Target, large ribosomal subunit protein uL29c from Bacillariophyta: MSLPQFTDILSLSNVEISKAIIETETKLFNLRFKKATRQNLKSHEIKYAKRELAHLKTLLTLRLENAEQPE

Starting antibody Fv, numbered sequentially along each chain: VH: QVQLVQSGAEVKKPGASVKVSCKASGYSVYKSQISWVRQAPGQGIEWMGWIISILDTTNYAQKVQGRVTMTTDRSTSTAYMDLRSLRSDDTAVYYCARQKVLDVDDDSGDSALDVWGQGTTVTVSS VL: DVVMTQSPLSLPVTLGQPASISCRSSQSLKYLSFPIGLNWFQQRPGQSPRRLIYKVSNRDSGVPDRFSGSGSGTDFTLKISRVEAEDVGFYYCMQHVEVPWTFGGGTKVEIK

All structures and binding outcomes here are computed predictions, not assay results.

## Variant 1

Is heavy-chain L102F expected to enhance or reduce affinity?

Result: Expected to reduce it greatly. In CDR-H3, L102 packs against target L62 and N66. Phenylalanine yields no reliable pose, perhaps because its ring is too bulky.

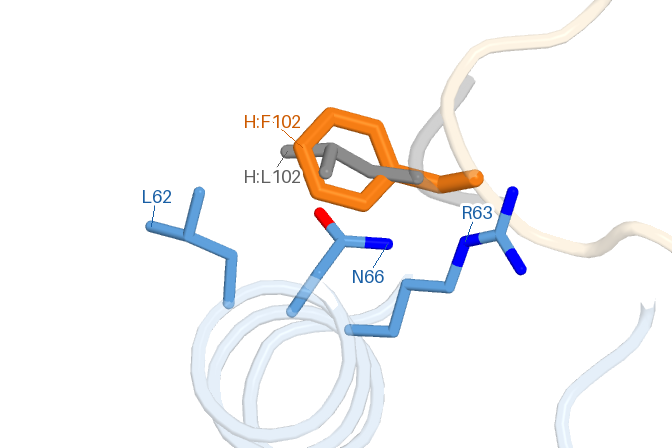
Heavy-chain L102F, old side chain gray and new orange, with target L62, R63 and N66 in blue. Throughout, dashed lines are the polar contacts of just the one model drawn; the text counts only contacts that most of the models share.

## Variant 2

Is binding preserved with heavy-chain K31S and V101F plus light-chain P35K and K55N?

Result: No, predicted binding is reduced. F101 adds packing against target F6 and L59, and K35 replaces K55 in bridging to target E16, but S31 loses the hydrogen bond to target N66. No single substitution can be blamed.

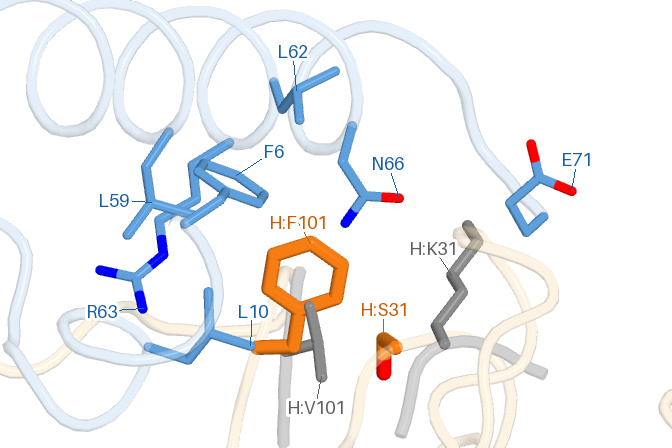
Heavy-chain V101F and K31S with target F6, L10, L59 and N66.

## Variant 3

Does heavy-chain L55G make the association less stable?

Result: No, the modelled association becomes more stable, making this the baseline. This CDR-H2 position loses contact with target F6, while heavy-chain Q33 reaches target L10, and heavy-chain Q99 and D106 hydrogen-bond to target S11 and S13, respectively. The benefit may come from this resettling.

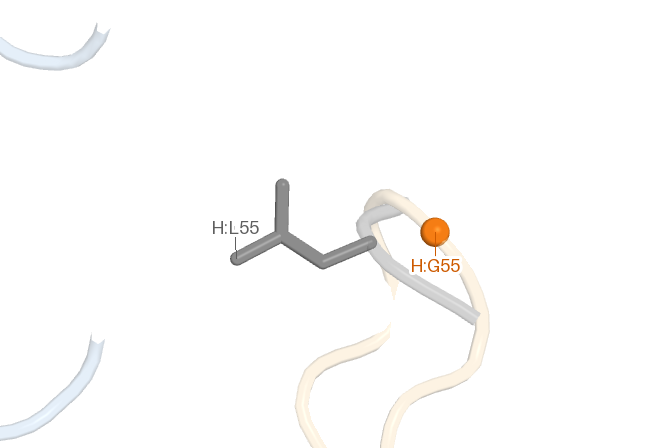
Heavy-chain L55G, with the old binder overlaid on the new pose.

## Variant 4

Does binding go down after heavy-chain G109L plus light-chain F34D and K55M?

Result: Yes, predicted binding drops sharply, leaving no dependable pose. In CDR-L1, F34 lies against target L12, E16, K19, A20 and E23, where the glutamates could repel aspartate. Methionine also cannot keep K55's salt bridge to target E16.

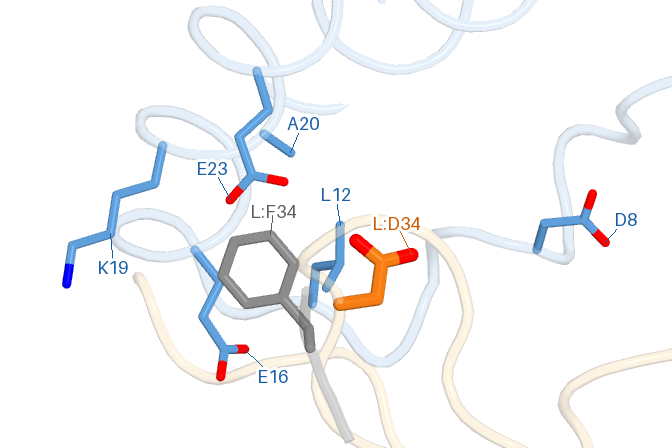
Light-chain F34D overlaid on the earlier pose, with target L12, E16 and E23.

## Variant 5

How does binding shift, if at all, with heavy-chain D103G?

Result: The prediction shifts far downward. The hydrogen bond to target N66 disappears, as do heavy-chain D106's backbone bonds to target S13, N14 and V15. Glycine may loosen CDR-H3.

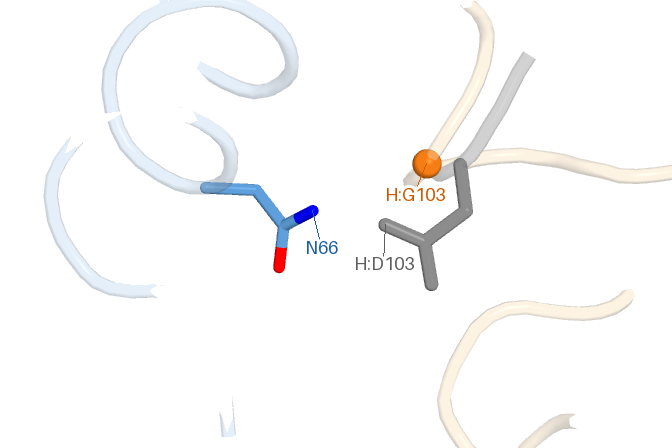
Heavy-chain D103G with target N66.

## Variant 6

Is heavy-chain Q99K a gain or a loss for binding?

Result: A predicted loss. Q99 hydrogen-bonds to target S11; lysine bonds to that residue's backbone and adds a salt bridge to target E16. Contacts lost elsewhere, with target L10, S11 and E23, may outweigh the new charge pair.

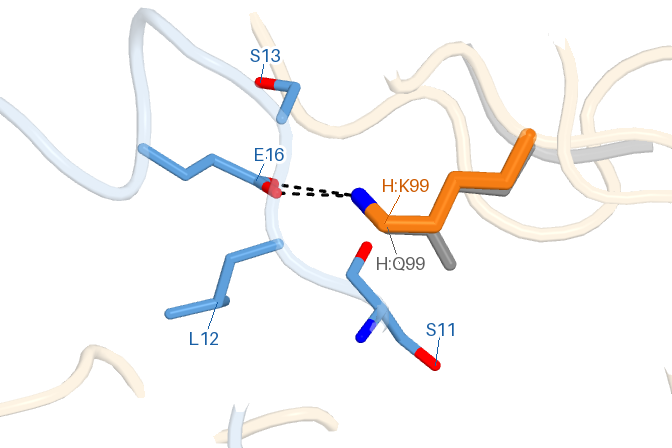
Heavy-chain Q99K, the old binder overlaid on the new pose, with target S11 and E16.

## Variant 7

Should heavy-chain L102Y plus light-chain L32T, F34M and I36T enhance or reduce affinity?

Result: A large reduction is expected, and no trustworthy pose emerges. A ring again replaces leucine beside target L62, while CDR-L1 gives up hydrophobic side chains that covered target L12 and A20. Either could contribute.

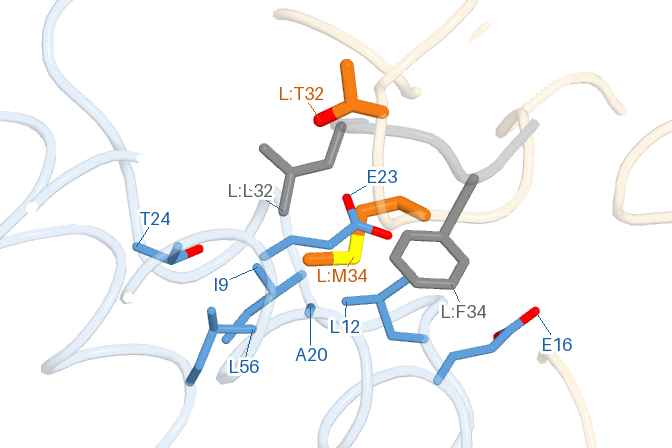
Light-chain F34M and L32T overlaid on the earlier pose, with target L12, A20 and E23.

## Variant 8

Is binding preserved with heavy-chain Q99R, V104T and D110Y plus light-chain V97L?

Result: Preserved and improved in the prediction, so all four join the baseline. Where D110 only grazed the target, Y110 spreads over target S11, S13 and R63. R99 keeps a hydrogen bond to target S11 and adds packing against L10. T104 releases target R63, and L97 stays peripheral. The larger side chains at 99 and 110 plausibly help, though neither is isolated here.

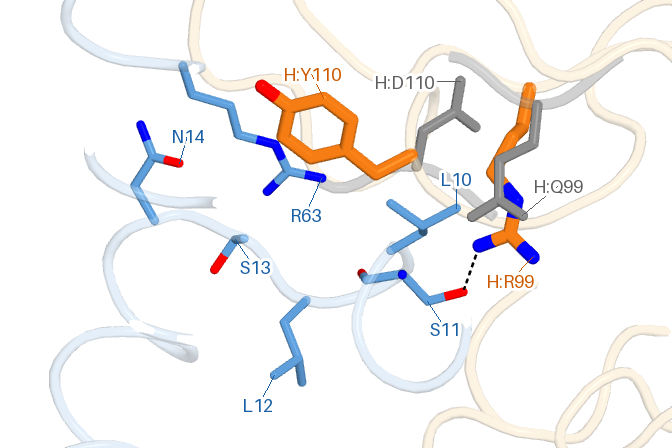
Heavy-chain D110Y and Q99R with target L10, S11, S13 and R63.

## Variant 9

Does heavy-chain Y110R with light-chain F34H, I36N and H96T destabilize the association?

Result: Yes, the modelled association is far less stable. R110 brings positive charge near target R63, and H34 retains only target L12 from phenylalanine's broad footprint. Repulsion and lost packing may outweigh N36's new hydrogen bond to target S11.

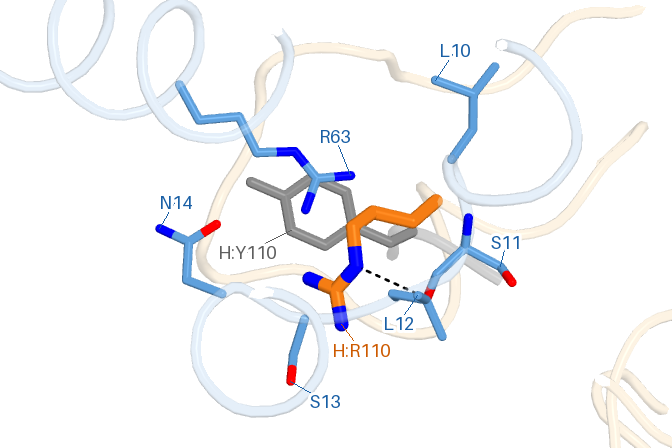
Heavy-chain Y110R with target S11, S13 and R63.

## Variant 10

Does binding fall after heavy-chain R99K, D103N and S111G plus light-chain L97F?

Result: Yes, predicted binding falls steeply, with no credible pose. Of the replaced residues, only R99 had firm contacts, with target L10 and S11. Lysine may not reproduce them, but the cause remains unresolved.

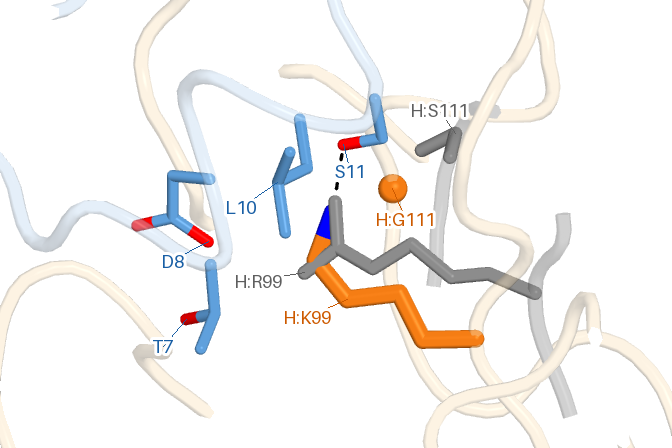
Heavy-chain R99K and S111G with target L10 and S11.

## Variant 11

Which way, if any, does binding shift with heavy-chain G55F plus light-chain D60A and V99N?

Result: It is predicted to shift upward, and this becomes the baseline. Unlike glycine, F55 reaches target F6 and L62, a hydrophobic patch suited to a ring. Light-chain Y31 also gains a hydrogen bond to target E52. Neither light-chain substitution makes steady contact, though indirect effects remain possible.

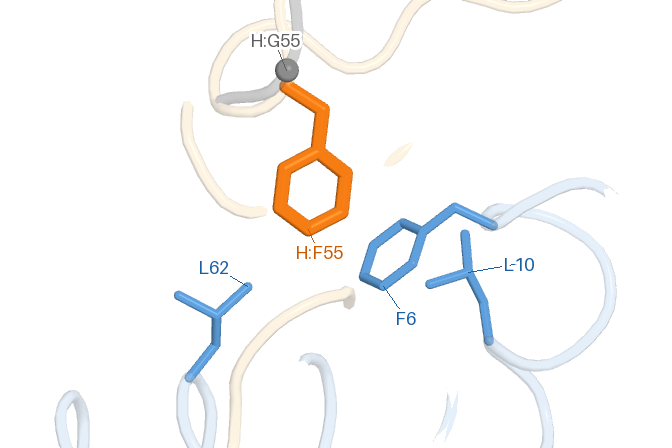
Heavy-chain G55F with target F6, L10 and L62.

## Variant 12

Would you call heavy-chain S28E a gain or a loss?

Result: Seemingly neither; predicted binding is about level, and the baseline keeps S28. Neither side chain at this CDR-H1 position engages the target consistently.

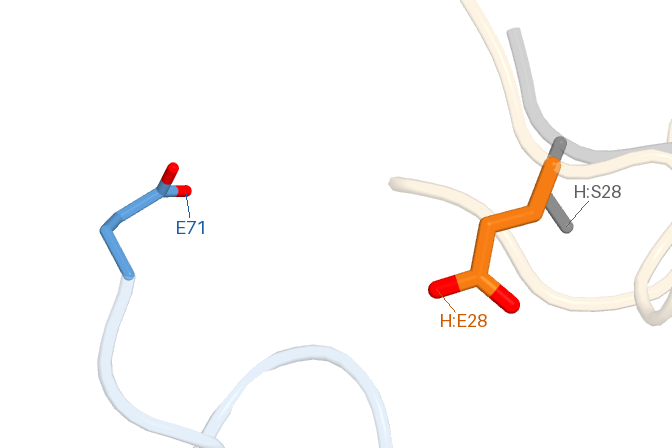
Heavy-chain S28E with target E71.

## Variant 13

Is heavy-chain D107L with light-chain F34V and H96Y expected to raise or lower affinity?

Result: Expected to lower it. L107 removes a like charge near target E16, but the smaller V34 misses target K19, A20 and E23, and Y96 trades a hydrogen bond to target S11 for packing. These losses may dominate.

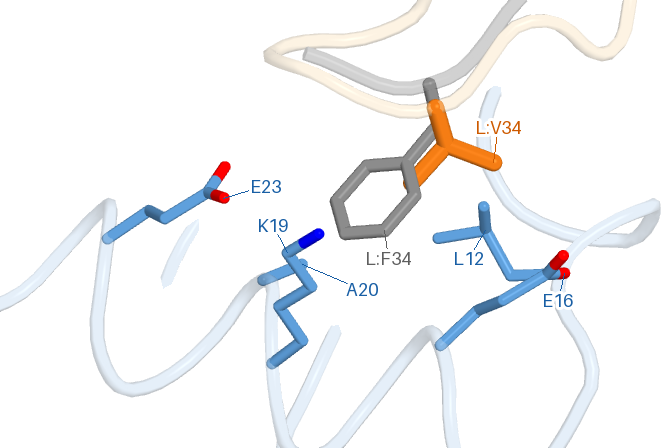
Light-chain F34V with target L12, E16, K19, A20 and E23.

## Variant 14

Is binding preserved with heavy-chain V101Q?

Result: No, computed binding is reduced. The backbone hydrogen bond to target R63 survives. Elsewhere, light-chain Y31 loses target E52 while heavy-chain R99 gains target L10, so the contacts offer no clear explanation.

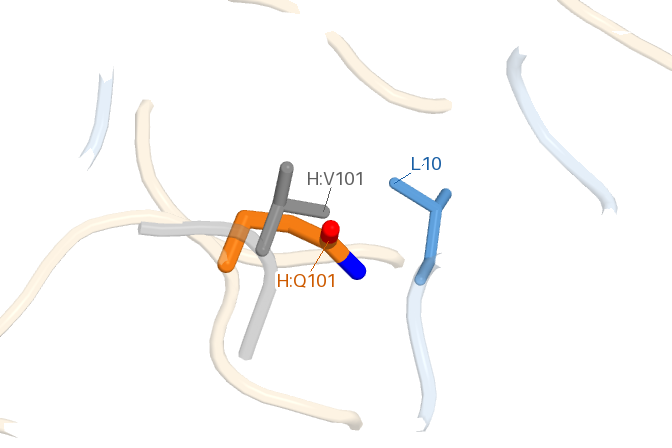
Heavy-chain V101Q with target L10.

## Variant 15

Does heavy-chain F55E with light-chain Y31F, L32Y and F34G make the complex less stable?

Result: Yes, it is predicted to be much less stable. E55 loses target L62, F31 lacks the hydroxyl that bonded to target E52, Y32 only brushes the surface, and G34 has no side chain to pack. The damage is probably shared.

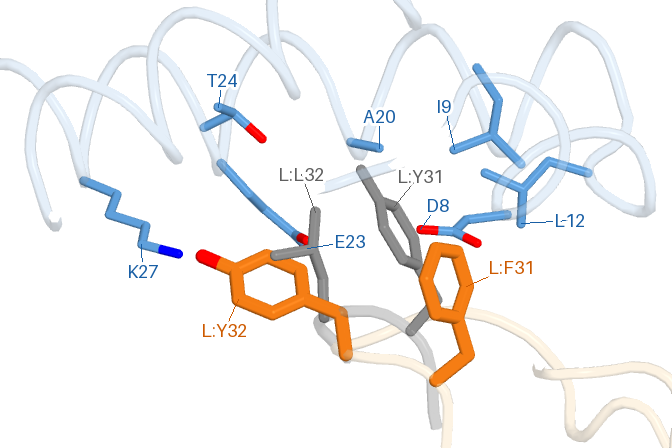
Light-chain L32Y and Y31F with target I9, L12, A20 and E23.

## Variant 16

Does binding go down after heavy-chain R99Q?

Result: Yes, predicted binding goes far down. Glutamine loses the hydrogen bond to target S11, and light-chain I36 and K55 stop packing there too. Glutamine made that bond in an earlier baseline, so arginine's advantage may depend on its neighbours.

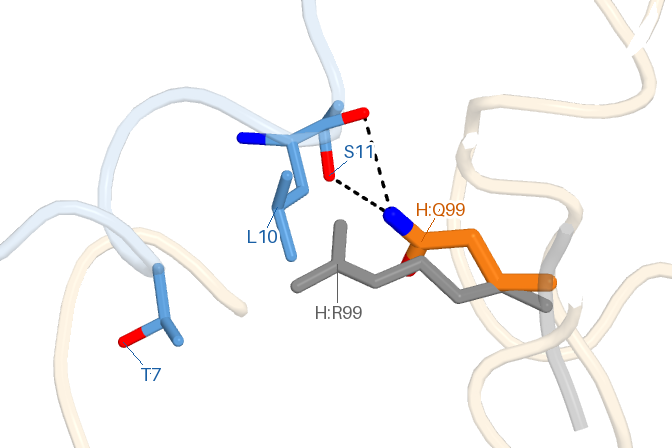
Heavy-chain R99Q with target T7, L10 and S11.

## What the predictions favor

The best design is variant 11, with far better predicted binding than the start. It carries heavy-chain L55F (by way of glycine), Q99R, V104T and D110Y, plus light-chain D60A, V97L and V99N.

Final sequence: VH: QVQLVQSGAEVKKPGASVKVSCKASGYSVYKSQISWVRQAPGQGIEWMGWIISIFDTTNYAQKVQGRVTMTTDRSTSTAYMDLRSLRSDDTAVYYCARRKVLDTDDDSGYSALDVWGQGTTVTVSS VL: DVVMTQSPLSLPVTLGQPASISCRSSQSLKYLSFPIGLNWFQQRPGQSPRRLIYKVSNRASGVPDRFSGSGSGTDFTLKISRVEAEDVGFYYCMQHLENPWTFGGGTKVEIK

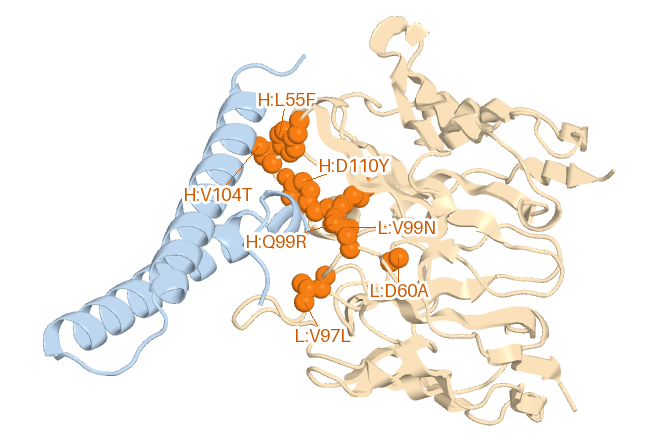
The final complex, target pale blue and binder pale orange, with side chains that differ from the start as orange spheres.

On the heavy chain, single substitutions favor arginine at 99 beside target S11, leucine at 102 against target L62 and N66, and keeping V101 and D103. Grouped substitutions suggest aromatic rings at 55, against target F6 and L62, and at 110, across target S11, S13 and R63.

On the light chain, where all the evidence is grouped, the predictions favor phenylalanine at 34 over the target surface from L12 to E23, flanked by hydrophobic L32 and I36. Y31, K55 and H96 supply polar partners for target E52, E16 and S11, respectively.

The predictions disfavor a ring at heavy-chain 102, glycine at 103, and lysine or glutamine at 99. Less certainly, they also disfavor positive charge beside target R63 and a small or polar residue at light-chain 34.